Antibody replacements against a Rhodospirillales helix-turn-helix protein

The target, a helix-turn-helix protein from Rhodospirillales (residues unprefixed): MGGIMTHKDFRQWRKSLKLSQKDAAEALGLKRRVVQYYEKGERDGEKIEIPKTVRLACYALAQGISDYFGTDRPPQLAPLPTSDADKPKEKSKEVND

The starting antibody Fv (heavy chain H: and light chain L:, each numbered sequentially): VH: QVQLVQSGAEVKKPGASVKVSCKASGYLSNFLMMHWVRQAPGQGLEWMGRILSIIPKAKYAPRLQDRVTMTRDTSTSTVYMELSSLRSEDTAVYYCARQGGLYFLYAGSMDYWGQGTTVTVSS VL: DVVMTQSPLSLPVTLGQPASISCKSSQSLVDEFGHTGLNWFQQRPGQSPRRLIYKVSNRSSGVPDRFSGSGSGTDFTLKISRVEAEDVGVYYCMQDLFDPDTFGQGTRLEIK

Computed backbone of the complex, before any changes:
């Protein structure tokens, strides 16, 4: 019944957050191909487990926590997301099939 | 409880832009996504888009994607929605609505809503 | 876009009697994990919407147990076992499985 995060649990985590595999890799600080391996559950034909550090990061991200800044420092401003976020040009229309 | 407080009512002329803010009470980044939903007088609810808290990524409704921009300021727990090239049919109440964490049965979309911001577009 | 169709659009009800609202989606709302992205919202006169039900049948915190949701696939129902005066308002179903998120037209519940 119990166990560690499975590849299906990882895919469910990603889709629940409405993240593409590329976006999930950005959020986790990983290469996109690594995310693909975790979702597939294997690498080069061998089964793999999702590392504990990644499993804990998924939990933090699912709570809206993107980083740790220590206890004595105030959070620093994210790199000017207003320049990128003020001009997001995502075309959701391309995926309406 | 989580509270979402929106900026005040706006009166605009056609062709102008409006920028509405939504501030979450409490600690920074206590939400996964912030949605924007509007309601024209006597009409139903229309989803406009969402912005993520954990990365600077937004998704917009296709009908509005050429005119809407959503941004966030993580230092103040505030999100913004800007709608440009306003028309009379953009007259509506604009709501922000959050999506909280995903743990177990906690997850769910739009569990708390702001008080609404009336935007009136008239000549 | 997934079309959400509610019926009835107007629902006069006698206080203390049950009420039932139907919502039909233009395609299945069941994801690959067996979860269903169907939610219900209540909007009282002059107020912001409030979530009542998420994932078909889960009541949000603070929602009275006289509200229940059911259904599967494309056919969903919100029930109020005994309507009270505070239940007056417009009820919306909403799907959040497919982008864009889409709402039903709304069902106006009134006390007759």
């Amino acid at each position: 019944m119990g166990g560690i995060m499975t590849h299906k649990d990882f895919r469910q985590w990603r889709k629940s957050l409405k993240l593409s595999q590329k976006d999930a890799a950005e959020a986790l600080g990983l290469k996109r191909r690594v995310v693909q391996y975790y979702e597939k559950g294997e690498r080069d034909g061998e089964k793999i487990e999702i590392p504990k550090t990644v499993r804990l990061a998924c939990y933090a991200l699912a709570q809206g926590i993107s980083d740790y800044f220590g206890t004595d420092r105030p959070p620093q401003l994210a790199p000017l997301p207003t320049s990128d976020a003020d001009k997001p040009k995502e075309k959701s229309k391309e995926v309406n099939d | 409880q989580v509270q979402l407080v929106q900026s005040g009512a706006e009166v605009k002329k056609p062709g102008a832009s409006v920028k509405v803010s939504c501030k979450a009470s409490g600690y920074l980044s206590n939400f996964l996504m912030m949605h924007w939903v509007r309601q024209a007088p006597g009409q139903g609810l229309e989803w406009m888009g969402r912005i993520l808290s954990i990365i600077p990524k937004a998704k917009y409704a296709p009908r509005l994607q050429d005119r809407v921009t959503m941004t966030r300021d993580t230092s103040t727990s505030t999100v913004y929605m800007e709608l440009s090239s306003l028309r009379s049919e953009d007259t509506a109440v604009y709501y922000c609505a959050r999506q909280g964490g995903l743990y177990f049965l906690y997850a769910g979309s739009m569990d708390y809503w702001g008080q609404g911001t009336t935007v009136t577009v008239s000549s | 876009d997934v079309v959400m169709t509610q019926s009835p659009l107007s629902l006069p009800v006698t206080l203390g009697q049950p009420a039932s609202i139907s919502c039909k989606s233009s395609q299945s709302l069941v994801d690959e994990f067996g979860h269903t992205g169907l939610n219900w919202f209540q909007q009282r006169p002059g107020q912001s919407p409030r979530r009542l039900i998420y994932k078909v049948s889960n009541r949000s915190s603070g929602v009275p147990d006289r509200f229940s949701g059911s259904g599967s696939g494309t056919d969903f129902t919100l029930k109020i076992s005994r309507v009270e005066a505070e239940d007056v308002g417009v009820y919306y179903c909403m799907q959040d499985l497919f982008d864009p998120d889409t709402f039903g037209q709304g069902t106006r519940l009134e006390i007759k």

All structures and outcomes here are computed predictions, untested by experiment.

1. If we swap in H:L28→G + H:I55→L + H:Y106→G, does the binder hold the target any differently? Prediction: Yes, it holds better. The glycines replace bulky side chains that have no steady partner, and H:G28 grazes A78 while H:G106 grazes P81. H:L55 keeps D23, E26 and A27 but leaves L19. The binder docks differently, perhaps because its loops have more freedom. This mutant becomes the template, the design we build on and compare against.

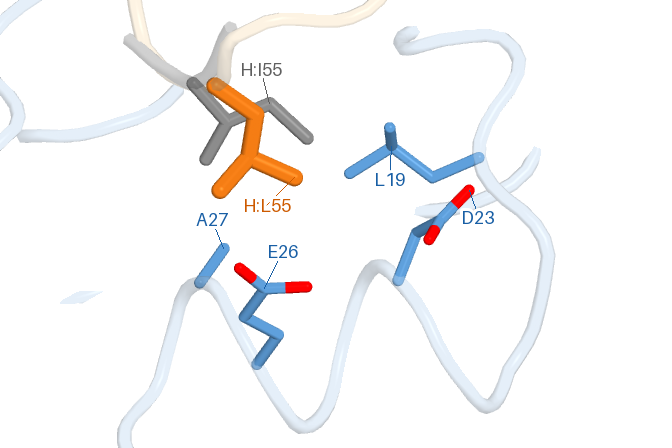
H:I55→L near L19, D23, E26 and A27, with the old binder laid onto the new pose, the old side chain gray, the new orange and target residues blue. In every panel, a dashed line is a polar contact in that particular model; the text follows the consensus of the predictions, so the two can differ.

2. Would L:G37→H compromise the binder's hold? Prediction: Unlikely; the hold stays about the same. Neither residue steadily reaches the target, though the binder shifts and H:Y103 loses its hydrogen bond to Q12. We keep the template.

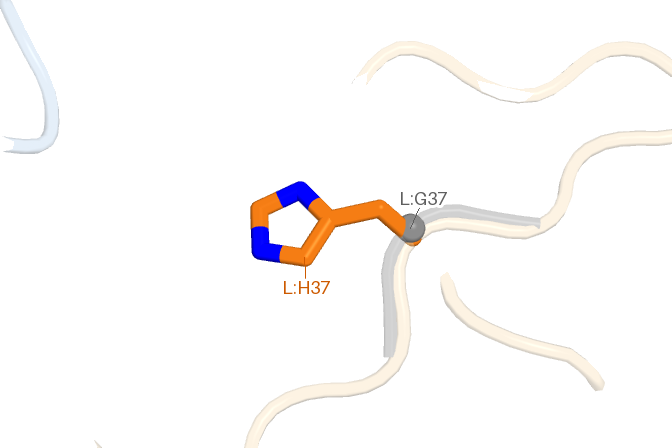
L:G37→H, with no target residue near enough to draw.

3. Does H:M33→F + H:G100→A strengthen the hold? Prediction: Yes, binding strengthens. H:F33 rests against L17 as methionine does, and its rigid ring may fit that leucine better. H:A100 skims A62, Q63 and G64. Elsewhere, H:L55 regains L19 and H:F104 meets Q12 and W13, apparently outweighing lost light-chain contacts with R11 and K18. Both replacements enter the template and share the credit.

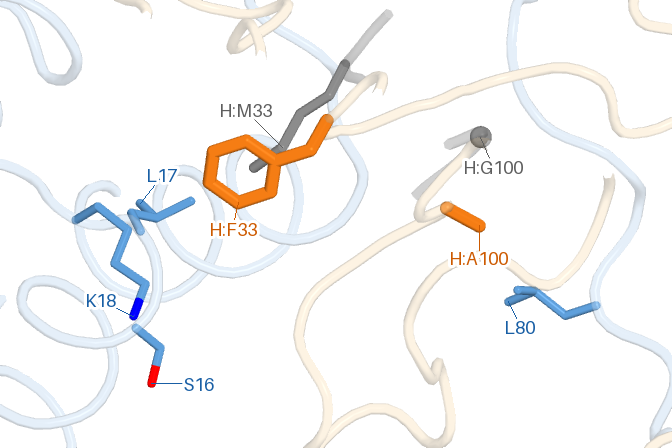
H:M33→F + H:G100→A with S16, L17, K18 and L80.

4. With H:Y27→F + H:A100→I + L:F33→S, does the binder hold on any differently? Prediction: Yes, its hold weakens. H:F27 slides from A78 to P79, H:I100 makes only glancing contact, and the small L:S33 keeps Q12 but loses K8. That lost packing may contribute, but we cannot separate the replacements. The template stays.

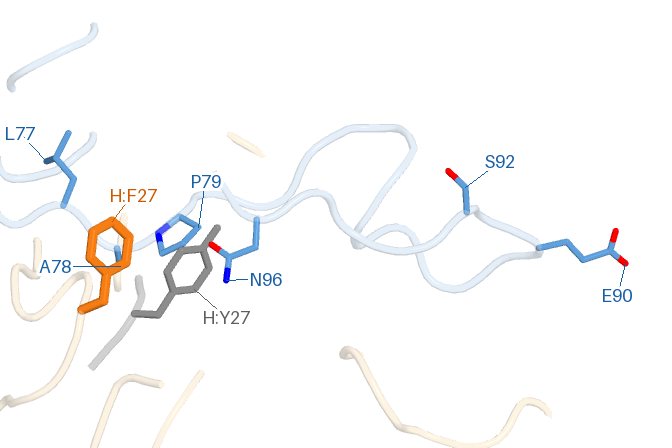
H:Y27→F near L77, A78 and P79.

5. Would H:L55→G + H:L105→S compromise the hold? Prediction: Yes, severely. H:L55 lies against L19, D23, E26 and A27, and H:L105 against Y59, A62 and Q63. Neither successor keeps a steady contact, and the bond from H:Y103 to Q12 also goes. Glycine and serine probably offer too little nonpolar surface for these patches. We discard the mutant.

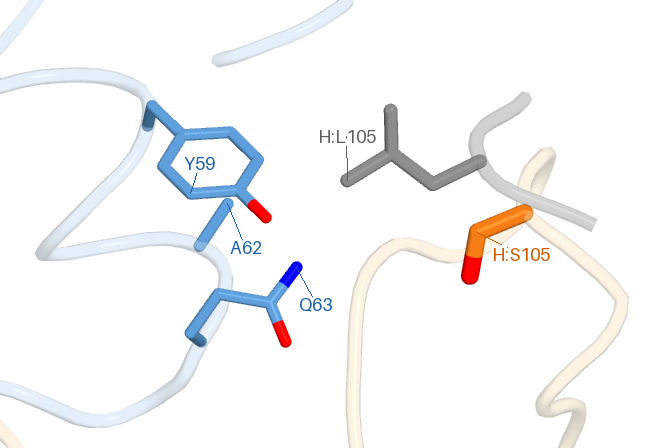
H:L105→S beside Y59, A62 and Q63.

6. Does H:N30→K + L:F33→Y strengthen binding? Prediction: No, binding gets weaker. H:N30 hydrogen-bonds to the backbones of Q63 and Q76, whereas the longer lysine leans on I65 and P75. L:Y33 adds hydrogen bonds to R11 and the Q12 backbone, yet these seemingly fail to offset the changes around the heavy-chain loop. Neither replacement is kept.

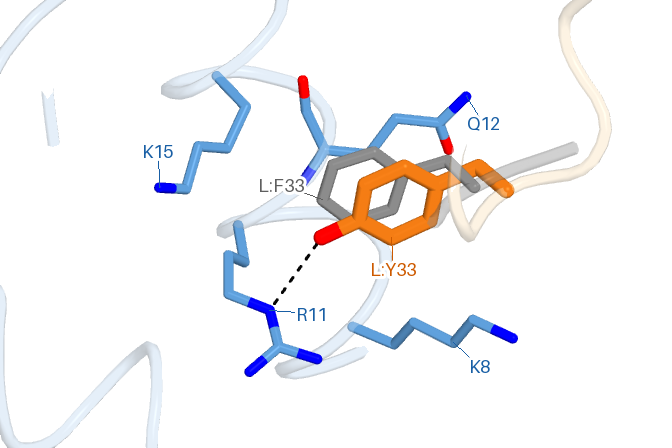
L:F33→Y among K8, R11, Q12 and K15.

7. If we swap in H:L52→I, does the hold change? Prediction: Yes, it improves. Leucine contacts L19, while isoleucine reaches L17 too. With a shift in pose, H:S53 hydrogen-bonds to the G64 backbone and H:Y103 meets S16. The isomers are equal in size, so branching nearer the backbone probably suits this hydrophobic patch. This is our new template.

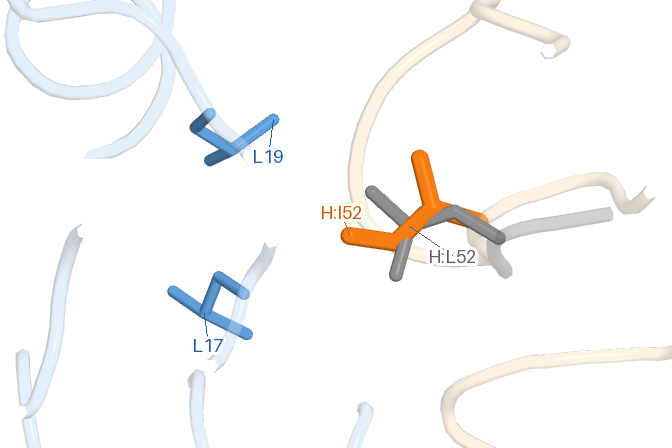
H:L52→I beside L17 and L19.

8. Would H:L55→I + H:G106→L loosen the binder's grip? Prediction: Yes, greatly. H:I55 retains L19, D23 and A27 but loses E26, and H:L106 merely brushes Q63. These local changes are modest, but the whole binder sits differently, which suggests a disturbance beyond the side chains. The template stands.

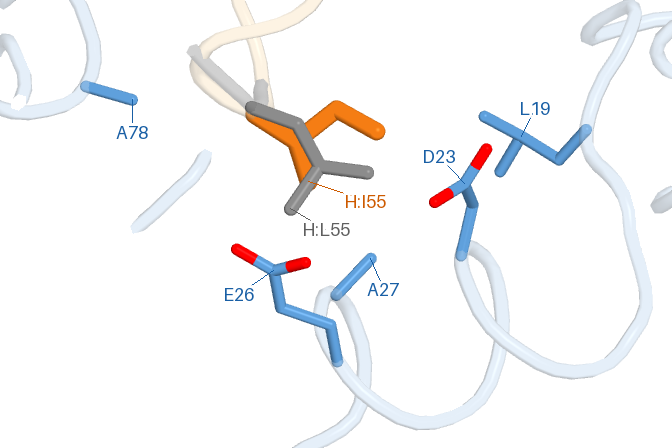
H:L55→I with L19, D23, E26 and A27.

9. Does H:I54→W tighten the hold? Prediction: No, it weakens. Tryptophan keeps isoleucine's partners L17, L61, G64 and S66, adds L19 and A27, and hydrogen-bonds to the L61 backbone. However, H:L55 loses those same L19 and A27 contacts, and H:S53 loses its bond to G64. The large ring appears to displace its neighbours, so we keep isoleucine.

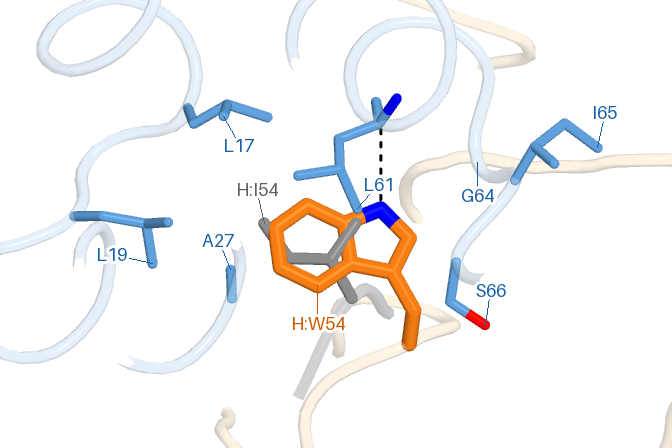
H:I54→W amid L17, L19, A27, L61 and G64.

10. With H:F33→S + H:L102→M + H:Y103→S, is the hold any different? Prediction: Yes, it is far weaker. H:S33 loses L17, and H:S103 loses Q12 and S16. H:M102 preserves the backbone bond to A62 but leaves W13, S16 and L17. Stripping away so much packing plausibly explains both the decline and the different docking. The template is unchanged.

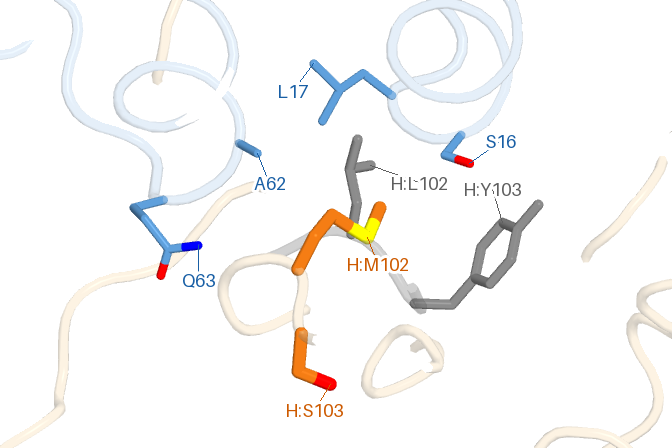
H:L102→M + H:Y103→S near S16, L17, A62 and Q63.

11. Would H:G106→L alone compromise the hold? Prediction: Yes, severely. Neither residue has a steady target partner, so direct contacts do not explain this. Elsewhere, H:Y103 loses its bond to Q12, H:Y27 leaves P79, and H:T74 loses its bond to R73. Glycine may permit a loop shape that bulkier residues hinder, and this replacement could by itself account for mutant 8. Glycine stays.

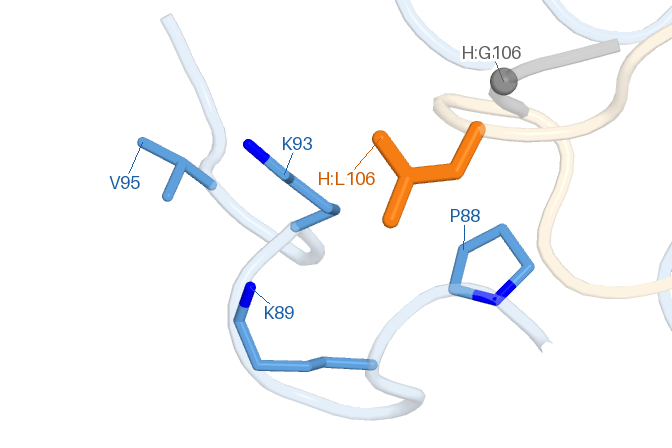
H:G106→L with P88, K89, K93 and V95.

12. Does H:F31→Y + H:L55→F + H:L102→D strengthen binding? Prediction: No, binding gets much weaker. H:Y31 remains peripheral, and H:F55 loses L19. H:D102 gains a hydrogen bond to S16 but gives up W13 and brings a charge against nonpolar L17 and A62. Shielding that charge from water is probably costly, though its effect is not isolated. We retain the template.

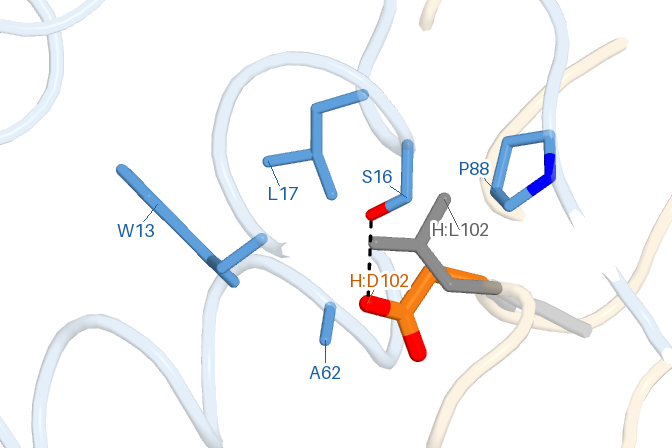
H:L102→D beside W13, S16, L17 and A62.

13. If we introduce H:R50→Q + H:L102→F + H:F104→L, does the binder hold differently? Prediction: Yes, it loses much of its hold. H:Q50 removes a positive charge near K18, but also most of arginine's packing there. H:F102 keeps leucine's partners, while H:L104 abandons Q12 and W13. Any relief from repulsion seems outweighed by lost packing. Nothing carries forward.

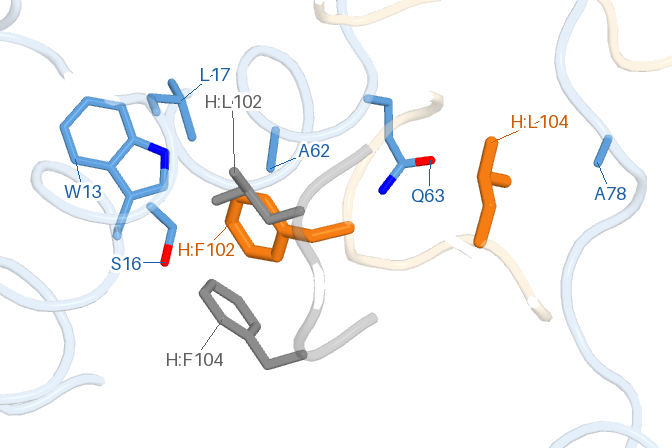
H:L102→F + H:F104→L near W13, S16, L17, A62 and Q63.

14. Would H:I54→F + H:Y103→R + H:A107→N compromise the hold? Prediction: Yes, it likely weakens. H:F54 gains L19 and A27 but leaves G64, and H:S53 loses its G64 bond, as it does in mutant 9. H:R103 keeps neither Q12 nor S16, and H:N107, like alanine, has no steady partner. Either of the first two replacements could explain the decline. The template remains.

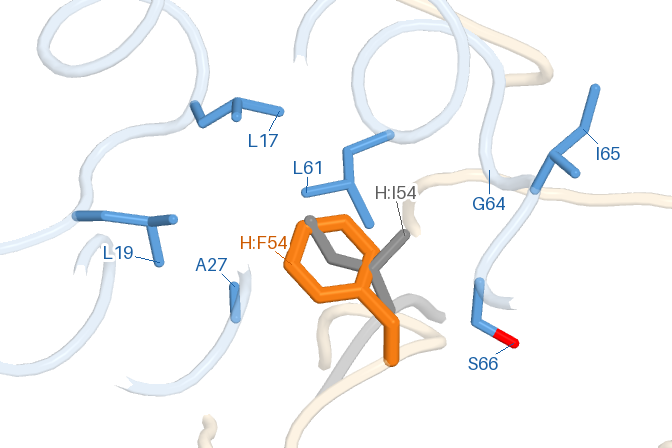
H:I54→F among L17, L19, A27, L61 and S66.

15. Does H:F31→S + H:I54→W strengthen the grip? Prediction: No, it becomes far weaker. Tryptophan makes the same contacts as in mutant 9, and H:S31 only grazes G64, just as phenylalanine does. L:L97 loses its backbone bond to K18. The steeper decline suggests that H:F31 matters indirectly, perhaps by supporting its loop. We set the mutant aside.

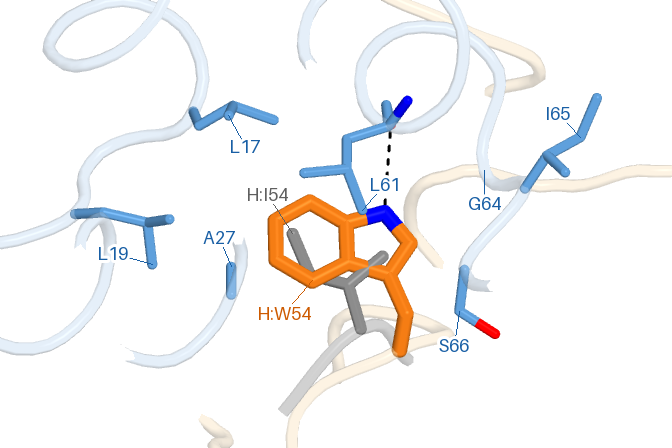
H:I54→W with L17, L19, A27, L61 and S66.

16. With H:I54→V + L:F33→Q, does the hold change? Prediction: Yes, it loosens. The shorter H:V54 no longer reaches L17. L:Q33 keeps Q12 but loses K8, R11 and K15, whose long carbon stems can support an aromatic ring. Either loss of packing may contribute, and we keep the template.

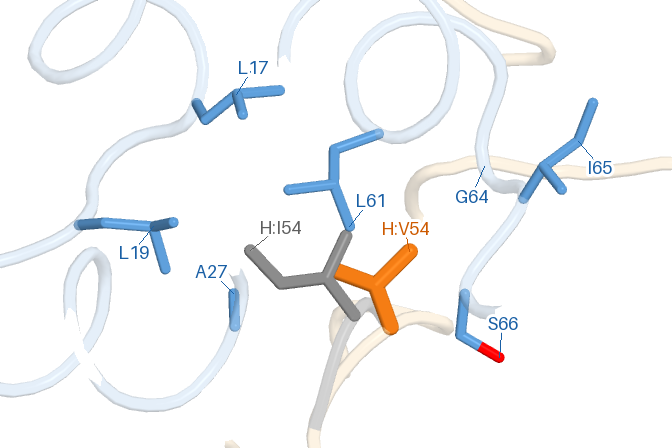
H:I54→V near L17, L61, G64 and S66.

17. Would H:Y103→H + L:E32→W compromise binding? Prediction: Yes, it gets weaker. Histidine fails to reproduce tyrosine's bond to Q12 or its contact with S16. Neutral L:W32 gives up the salt bridge to R11 for a light brush with K8. Both remove polar interactions that probably help, and neither is adopted.

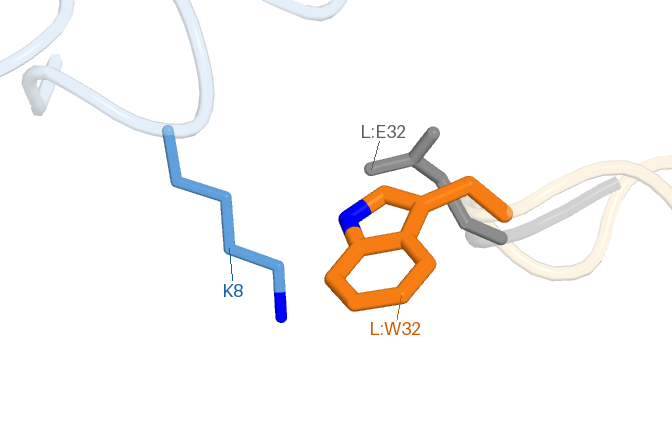
L:E32→W beside K8.

18. Does H:G26→F strengthen the hold? Prediction: No, it weakens. Glycine has no steady partner, and phenylalanine only skims L77. As the binder shifts, neighbouring H:Y27 loses P79, H:T74 loses R73 and H:L102 loses W13, although L:H35 gains a bond to Q12. The loop may need glycine's backbone freedom. The template stands.

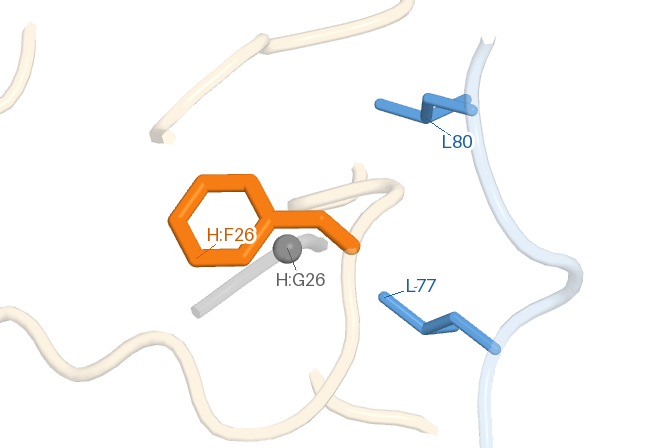
H:G26→F near L77 and L80.

The best design is mutant 7, which carries H:L28→G + H:M33→F + H:L52→I + H:I55→L + H:G100→A + H:Y106→G. It is predicted to bind far better than the starting antibody, with a confidently modelled interface.

Its sequence: VH: QVQLVQSGAEVKKPGASVKVSCKASGYGSNFLFMHWVRQAPGQGLEWMGRIISILPKAKYAPRLQDRVTMTRDTSTSTVYMELSSLRSEDTAVYYCARQAGLYFLGAGSMDYWGQGTTVTVSS VL: DVVMTQSPLSLPVTLGQPASISCKSSQSLVDEFGHTGLNWFQQRPGQSPRRLIYKVSNRSSGVPDRFSGSGSGTDFTLKISRVEAEDVGVYYCMQDLFDPDTFGQGTRLEIK

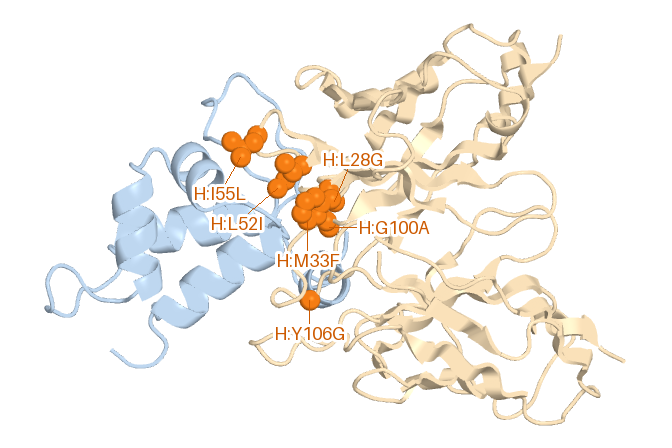
The final complex, with the target pale blue, the binder pale orange and side chains that differ from the start as orange spheres.

What, then, does this target want from a binder? The predictions favor closely fitted nonpolar side chains around L17, L19, L61 and A62: phenylalanine at H:33, isoleucine at H:52 and H:54, and leucine at H:55, H:102 and H:105. Shape appears to matter more than bulk, since an isomer at H:52 improves predicted binding while tryptophan at H:54 reduces it.

Along the helix from K8 to S16, they favor the aromatic H:Y103, H:F104 and L:F33. Polar partners complete the modelled interface: H:N30 and H:S53 bond to the target backbone, while L:E32 pairs with R11, L:D99 with K18 and H:K57 with D23. Many of these preferences rest on combined replacements, and those at H:53, H:57 and L:99 on contacts alone.

The predictions argue against shrinking the contacting leucines and rings, crowding H:54, placing a charge at H:102, or putting bulky residues in place of H:G26 and H:G106, which seem to matter even without steady target contacts.